# Nanobody substitutions against a bacterial rhodanese domain

The target is a bacterial rhodanese domain-containing protein.

Target sequence: MSNVRYFIEKDTKKAHQYFSDKLVFETDCSDVYADIKSGSHDFVLVDVRAREAFSKSHAITAINIPHGEITQARMQEFNTDTLFIVYCWGPGCNGASKAAQKLSAMGYLVKEMLGGIHYWEDFERYPVNRRVDEAQK

Starting nanobody, numbered sequentially along the chain: EVQLVESGGGLVQPGGSLTLSCAASGFTFSRFTMAWYRQAPGKKRELVAGISISGSAYYMDSVKGRFTISRDNAKNSVYLQMNSLRAEDTAVYYCAAFNIKSTTEQYWGQGTLVTVSS

Predicted starting complex, target first:
């Protein structure tokens, strides 16, 4: 009796659609960073964590819009064809998914950056902006 | 008309220093993240350093500790102080501006050449 084989989807067309959707709605840290590094980034990177977490450390180019503050009024300054790339802490946090749900309901293009700030900063060691007292390392 | 005009490039010996300047006009400078990119002959353009609207700087590992980016919103200018220059720093350096509210609104200068050679 296999824990892995239990509850498999045998319709491979359904599986194909599911993984196709993941590639459309999600991106990874390496693709986001490669675009920033080349200057080809045509998206708005959004840190949806609380302001204190953002101020301590966040991915370069990111702006902060806490997911609870995403409203029609807050987002109206952005062009409706804007692509938002949203992230939170990491896989244990659904804040980015909540943000993406709200943004897509408002008609904005959105992808979730897999792994969040934990994967960006701690695993990949990609550049972050830090609070000044932590910035010189 | 939006303009980013780089200056300060030139020929310098290894271990030397240069300061690059970028003068901006035609947009609200304080609402843009500013960055320096460079492109060496036969290479892809690469990020060097950037600075947020709040003045928080970031650097690629290849230049960290040797280069310092700064901005002066009153003068609509961004600077790159380059110290301990190496041959691999030889490139055309571009100033770039990215709107924090619409990153599809971005502007690029024409570049300034930095040559590090004996």
């Amino acid at each position: 009796m296999s824990n892995v084989r239990y509850f498999i989807e045998k319709d491979t067309k359904k599986a194909h659609q599911y993984f196709s959707d993941k590639l459309v709605f999600e991106t990874d840290c390496s693709d986001v960073y490669a675009d920033i590094k080349s200057g080809s980034h045509d998206f708005v990177l959004v840190d949806v964590r609380a302001r204190e977490a953002f101020s301590k450390s966040h991915a370069i180019t990111a702006i902060n819009i806490p997911h609870g503050e995403i409203t029609q009024a807050r987002m109206q300054e952005f062009n409706t064809d804007t692509l938002f790339i949203v992230y939170c802490w990491g896989p244990g946090c659904n804040g980015a998914s909540k943000a993406a749900q709200k943004l897509s309901a408002m008609g904005y293009l959105v992808k979730e950056m897999l792994g969040g700030i934990h994967y960006w900063e701690d695993f990949e060691r990609y550049p972050v902006n830090r609070r000044v007292d932590e910035a010189q390392k | 008309e939006v303009q980013l005009v780089e200056s300060g490039g030139g020929l310098v010996q290894p271990g030397g220093s240069l300061t690059l300047s970028c003068a901006a006009s035609g947009f609200t400078f304080s609402r843009f993240t500013m960055a320096w990119y460079r492109q060496a002959p036969g290479k892809k353009r690469e990020l060097v350093a950037g600075i947020s609207i709040s003045g928080s700087a970031y650097y690629m590992d290849s230049v960290k500790g040797r280069f310092t980016i700064s901005r002066d919103n009153a003068k609509n200018s961004v600077y790159l102080q380059m110290n301990s220059l190496r041959a691999e720093d030889t490139a055309v350096y571009y100033c770039a501006a990215f709107n924090i509210k619409s990153t599809t609104e971005q502007y690029w200068g024409q570049g300034t050449l930095v040559t590090v050679s004996s």

All structures and outcomes here are computed predictions, and none comes from an experiment.

## CDR2 beside target Ile60

The first design changes binder tyrosine 58 to tryptophan in CDR2 and glutamine 106 to leucine in CDR3. Tyr58 rests against target Ile60, while Gln106 only grazes target Gly39 and His41. The prediction for the pair: probable impairment relative to the starting baseline. Trp58 reaches target Ile60 and Asn129, and Leu106 stays peripheral, but binder Ser56 loses its hydrogen bonds to Asn129. This design cannot separate the effects of the two substitutions.

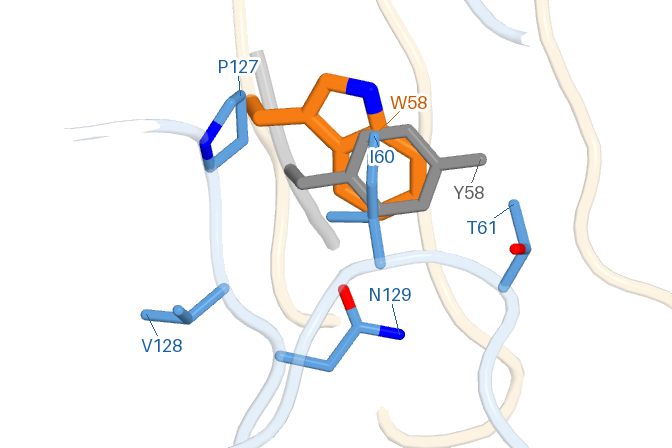
Tyrosine 58 (gray) to tryptophan (orange), with target residues including Ile60, Thr61 and Asn129 in blue. Each close-up shows one of several predicted models, with close polar atoms joined by dashes; the description keeps to bonds found in a majority of the models.

The next design changes tyrosine 58 to valine, replacing the same ring beside target Ile60. This binder is predicted to stick worse than the baseline. Val58 still touches Ile60, but the backbone of binder Ser56 lets go of target Asn129. A short, branched side chain probably covers this surface less well than an aromatic ring.

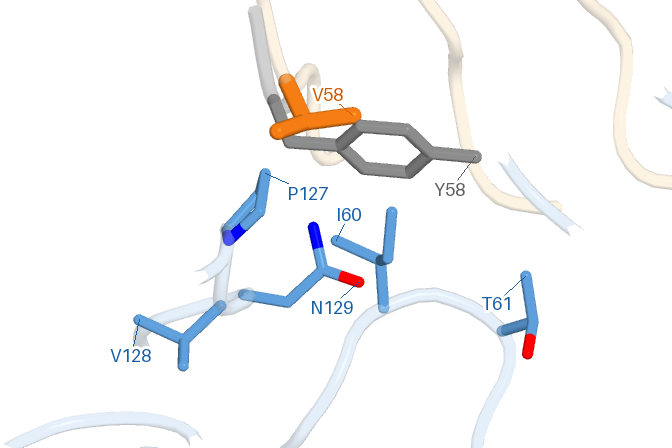
Tyrosine 58 to valine, near target Ile60, Thr61 and Asn129.

## CDR3 along target Asp42 to Val44

In CDR3, serine 102 to asparagine replaces a residue that just brushes target Val44. The expected result is an improvement in binding, and this becomes the baseline. Asn102 hydrogen-bonds to target Asn79, plausibly because its amide reaches farther than serine's hydroxyl. Binder Met60 also gains contact with target Tyr33. Binder Ser56 loses its hydrogen bonds to target Asn129, so those appear dispensable here.

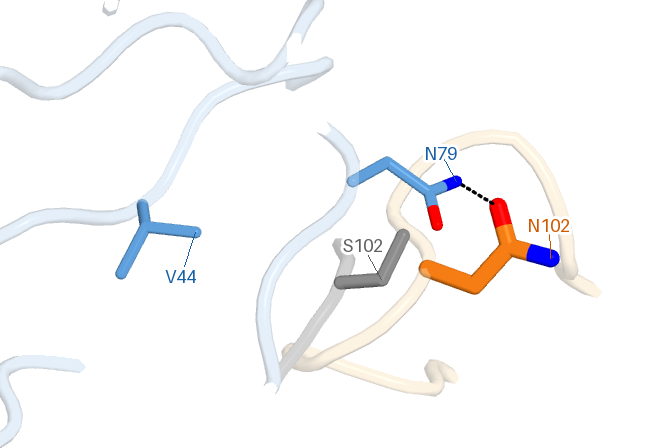
Serine 102 to asparagine, with target Val44 and Asn79.

Next door, binder Thr103 now hydrogen-bonds to target Asp42 and lies against both Asp42 and Phe43. On changing threonine 103 to histidine, the modelled interaction weakens. His103 bonds to the Asp42 backbone instead and adds contacts with target Val44 and Thr82, while binder Ser56 regains a bond to target Asn129. The ring may be too bulky for this spot, despite touching more of the target.

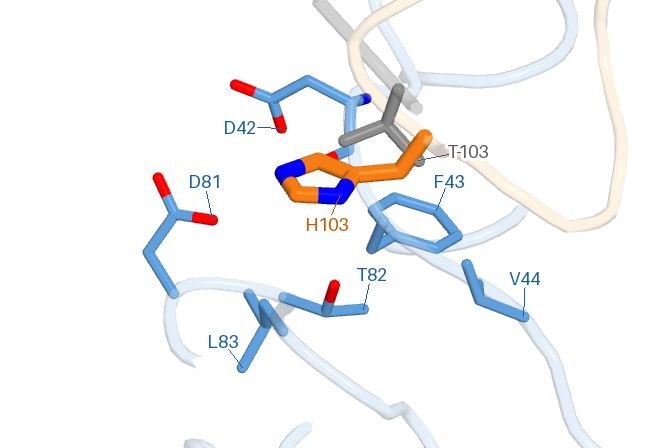
Threonine 103 to histidine, among target Asp42, Phe43, Val44 and Thr82.

Threonine 103 to proline also removes the hydroxyl beside target Asp42. The computed verdict: probably a wash, so threonine stays. Pro103 fits against target Asp42, Phe43 and Val44 without the hydrogen bond, and binder Met60 leaves target Tyr33. Compact packing may make up for the missing bond.

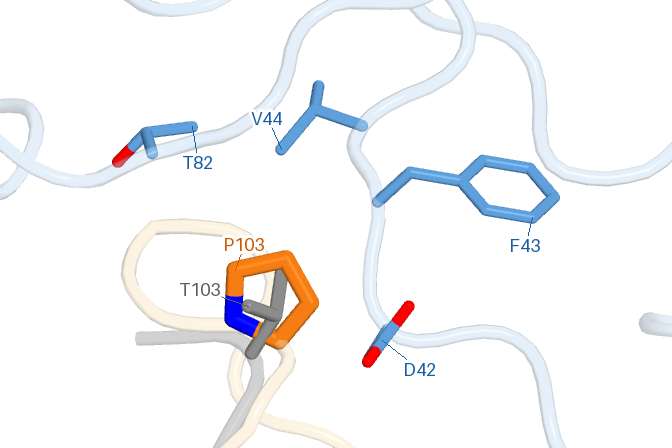
Threonine 103 to proline, beside target Asp42, Phe43 and Val44.

Threonine 103 to lysine puts a positive charge where threonine meets target Asp42 and Phe43. The binder bearing it is predicted to hold less well than the baseline. Lys103 lies along target His41, Asp42 and Phe43 but forms no salt bridge, and binder Asn102 loses its bond to target Asn79. As with histidine, a larger side chain seems a poor fit.

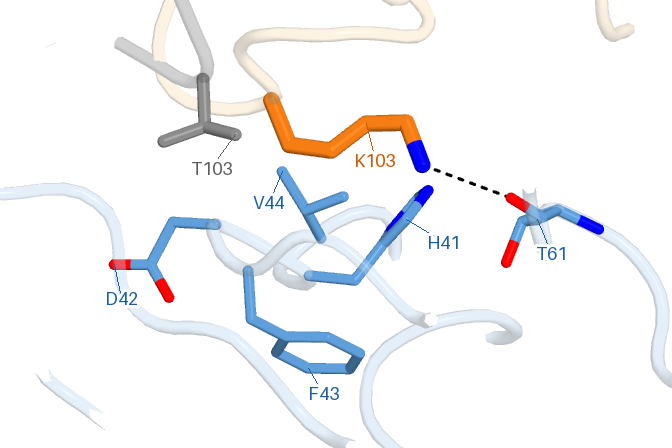
Threonine 103 to lysine, beside target His41, Asp42 and Phe43.

## The aromatic residues of CDR2 and CDR3

One design combines tyrosine 59 to phenylalanine with phenylalanine 98 to leucine. Binder Tyr59 hardly reaches target Pro127, whereas Phe98 in CDR3 leans on target His41. Were the binder to take on both, the predicted result would be a large loss of binding. Phe59 remains marginal and Leu98 only skims His41, although binder Tyr58 gains contact with target Thr61. Lost ring-to-ring packing is a plausible cause, but neither substitution is tested alone.

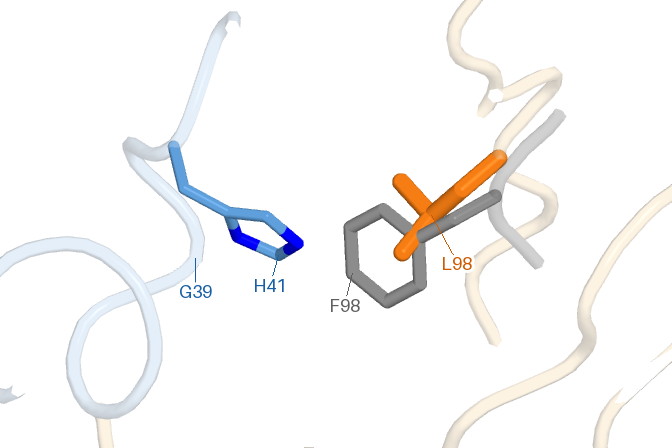
Phenylalanine 98 to leucine, with target Gly39 and His41.

Another pairs tyrosine 58 to asparagine with phenylalanine 98 to leucine. In the baseline, Tyr58 covers target Ile60 and Asn129, and Phe98 meets target His41. With both applied, binding is expected to weaken. The binder shifts: Asn58 touches Ile60 and hydrogen-bonds to Asn129, while Leu98 contacts target His41 and Thr61. New bonds to the target backbone appear, but binder Lys101 loses its salt bridge to target Glu77. The two rings may help hold the binder's orientation.

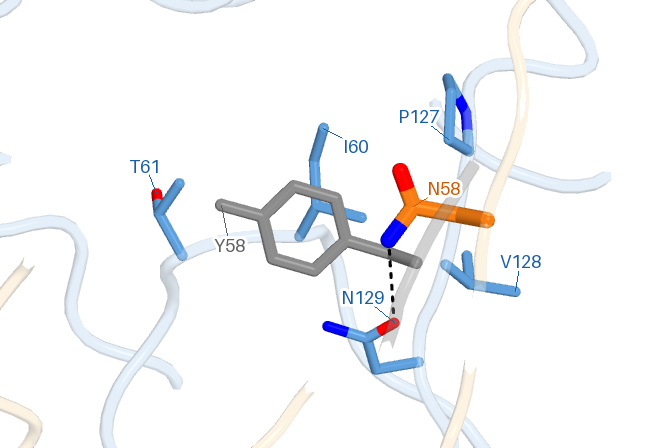
Tyrosine 58 to asparagine, near target Ile60, Thr61 and Asn129.

## CDR3 near target Glu77 and Asn79

Lysine 101 to valine comes together with glutamine 106 to serine. Lys101 makes that salt bridge to target Glu77, and Gln106 sits at the fringe of target Gly39 and His41. The prediction: probably no difference, and the baseline stands. Val101 nestles against target Glu77 and Phe78, while Ser106 has no lasting contact. Nonpolar packing may offset the lost charge pair, though neighbouring contacts also rearrange.

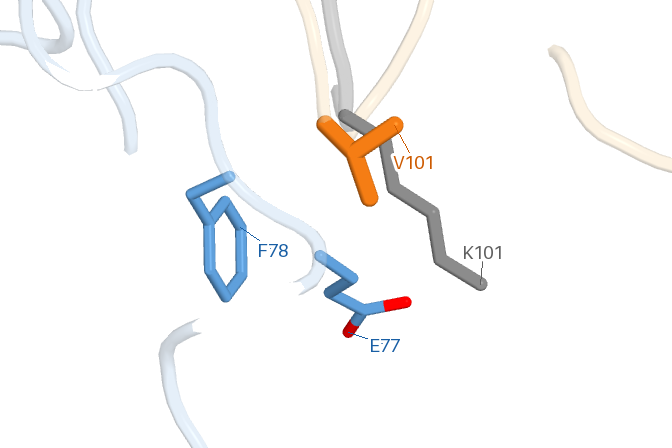
Lysine 101 to valine, with target Glu77 and Phe78.

Asparagine 102 to methionine replaces the amide that bonds to target Asn79. This binder is modelled as sticking less well than the baseline. Met102 makes only glancing contact with target Glu77 and Asn79, and binder Met60 leaves target Tyr33. Together with the serine comparison, this suggests that position 102 earns its place through the hydrogen bond.

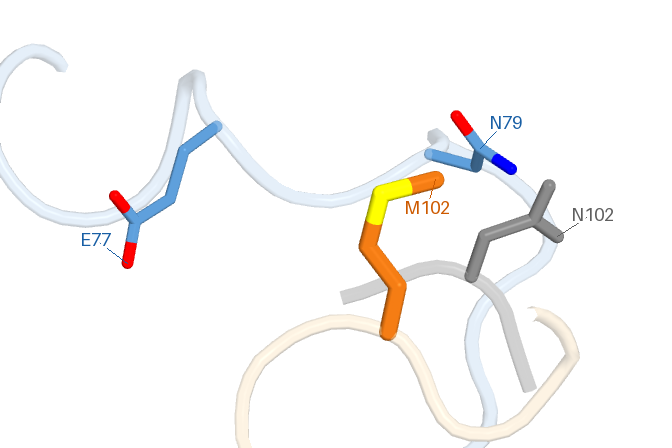
Asparagine 102 to methionine, with target Glu77 and Asn79.

## CDR2 around target Thr61

Tyrosine 58 to tryptophan now appears alone, at the ring covering target Ile60 and Asn129. The expected result is no real change in binding, so tyrosine stays. Trp58 keeps both contacts and adds target Thr61, suggesting that either large aromatic serves. The first design's setback may therefore involve Leu106, but the baseline has changed since then.

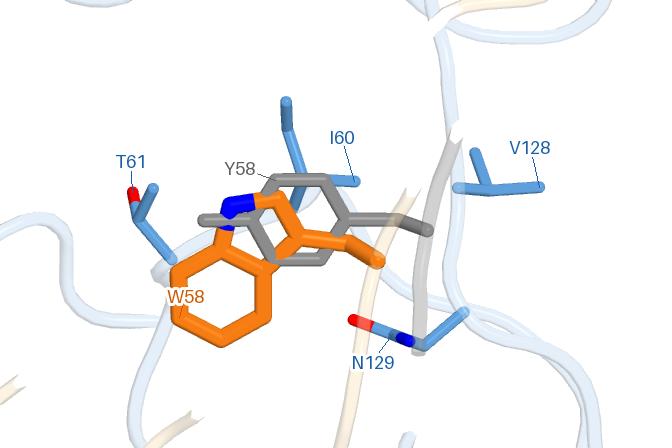
Tyrosine 58 to tryptophan, beside target Ile60, Thr61 and Asn129.

Serine 52 to lysine lengthens a CDR2 residue that has no consistent contact with the target. When it is applied, predicted binding strengthens, and Lys52 joins Asn102 in the baseline. The lysine runs along target Thr61 and hydrogen-bonds to target His58 and the backbone of Ala62. Its length probably brings the amino group to acceptors that serine cannot reach. Elsewhere, binder Tyr58 picks up Thr61, and binder Lys64 forms a salt bridge with target Asp133.

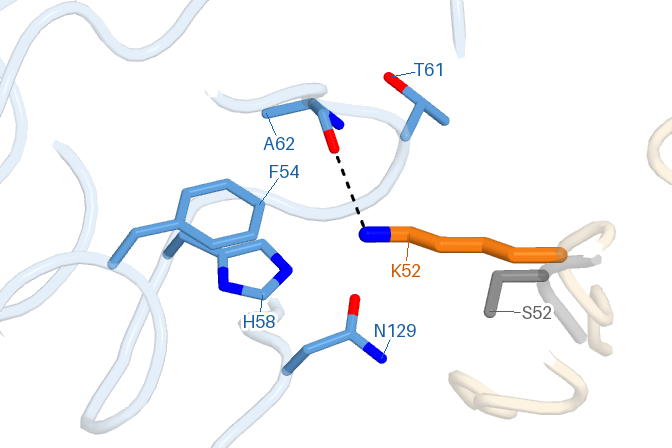
Serine 52 to lysine, among target His58, Thr61 and Ala62.

## Backbone and side-chain contacts of both loops

Lysine 101 to glutamate reverses the charge on a residue that pairs with target Glu77 and now shares a backbone hydrogen bond with target Asn79. The computed call: a probable wash, and it is not kept. Glu101 sits near the like charge of Glu77, yet the backbone bond survives. The salt bridge seems to contribute little, perhaps because water screens it.

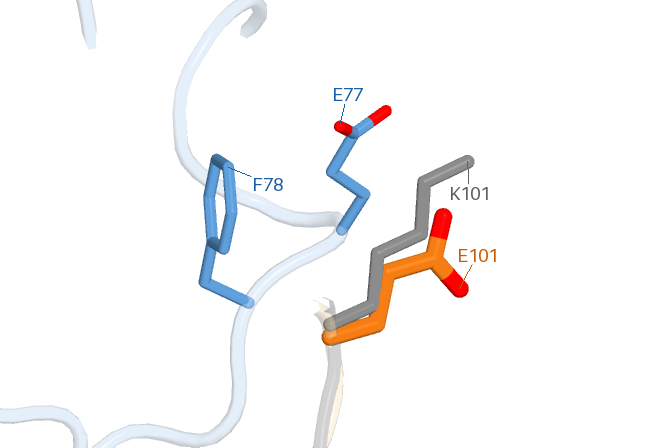
Lysine 101 to glutamate, with target Glu77 and Phe78.

Alanine 57 to glutamine alters a CDR2 residue whose backbone bonds to target Asn129. This binder is predicted to stick about as well as the baseline, which stays in place. Gln57 keeps that bond and adds nothing, as one might expect of a main-chain contact.

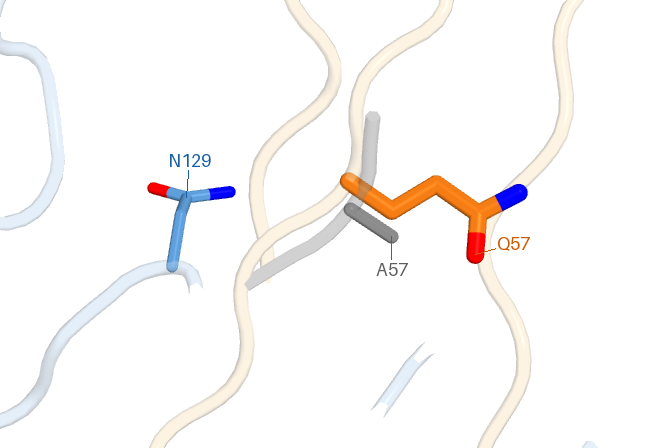
Alanine 57 to glutamine, beside target Asn129.

The next design joins tyrosine 58 to histidine with threonine 103 to serine. Tyr58 spans target Ile60, Thr61 and Asn129, while Thr103 bonds to target Asp42 and rests on Phe43. Taking on both would bring a large predicted loss of binding. The binder cannot be placed reliably on the target, so there are no new contacts to interpret. Trimming both loops at once may remove too much packing, but each substitution's share is unknown.

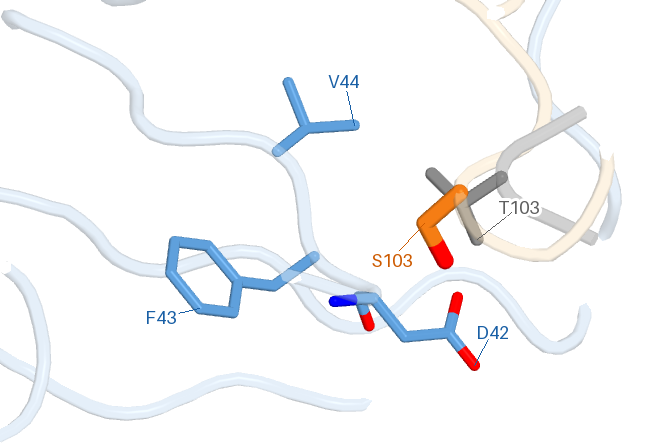
Threonine 103 to serine, laid onto the earlier design's pose beside target Asp42, Phe43 and Val44.

Tyrosine 59 to glycine removes a ring that only brushes target Pro127 and Lys137. Binding is expected to persist about unchanged, and the baseline is retained. Gly59 still grazes Pro127. Unlike its neighbour at binder position 58, this ring apparently does little at the interface.

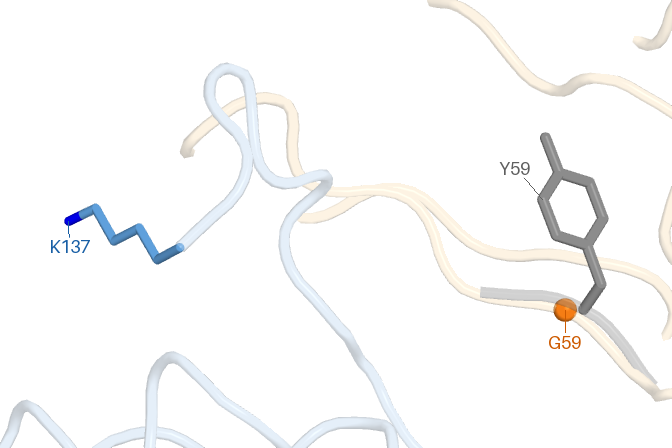
Tyrosine 59 to glycine, with target Lys137.

In CDR3, lysine 101 to phenylalanine is paired with threonine 104 to lysine. Lys101 engages target Glu77 and the Asn79 backbone, while Thr104 scarcely meets target Asp42. The prediction: probable improvement, and both enter the baseline. Phe101 lies against target Glu77 and Phe78 with the backbone bond intact, and Lys104 forms a salt bridge to target Asp81. The gain could come from aromatic packing, the new charge pair or both.

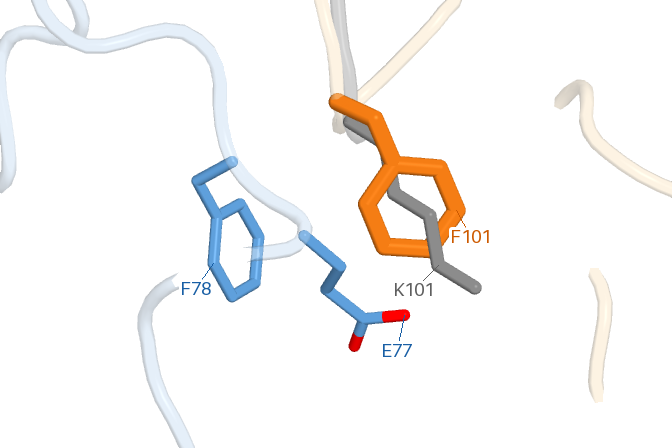
Lysine 101 to phenylalanine, with target Glu77 and Phe78.

Alanine 57 to leucine enlarges the residue whose backbone bonds to target Asn129. The binder bearing it is predicted to hold about as well as the baseline, so alanine stays. Leu57 keeps the bond and touches target Lys137, the chain's terminal residue, which may be too mobile to offer much.

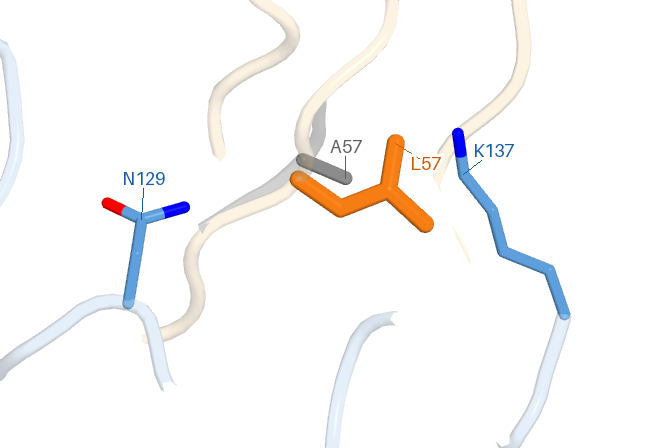
Alanine 57 to leucine, with target Asn129 and Lys137.

## The whole interface

The best design carries serine 52 to lysine, lysine 101 to phenylalanine, serine 102 to asparagine and threonine 104 to lysine. It is predicted to bind far better than the start, with a confidently modelled interface.

Final sequence: EVQLVESGGGLVQPGGSLTLSCAASGFTFSRFTMAWYRQAPGKKRELVAGIKISGSAYYMDSVKGRFTISRDNAKNSVYLQMNSLRAEDTAVYYCAAFNIFNTKEQYWGQGTLVTVSS

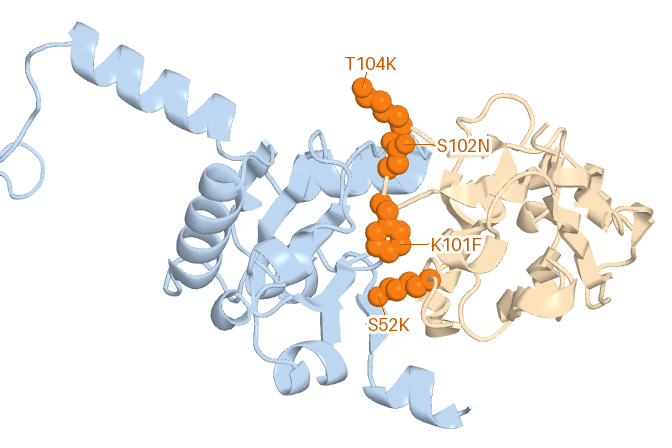
The final complex, with the target pale blue, the binder pale orange and side chains that differ from the start as orange spheres.

In the model, binder framework residues Tyr37, Arg45, Leu47 and Trp108 grip target Ile36 to Gly39, though no substitution tests them. In CDR2, the predictions favor a long hydrogen-bond donor, Lys52, reaching target His58 and Ala62, and a large aromatic at position 58 over target Ile60. Binder positions 57 and 59 tolerate the single substitutions tried without benefiting.

In CDR3, they favor an amide at 102 for target Asn79 and a compact threonine or proline at 103 against target Asp42 and Phe43. Position 101 accepts varied chemistry, but the preferred combination is Phe101 against target Phe78 with Lys104 facing target Asp81. Keeping Phe98 on target His41 looks prudent, although that evidence comes only from paired substitutions.

The predictions argue against small side chains at binder position 58, methionine at 102, and histidine or lysine at 103, even where the replacement touches more of the target.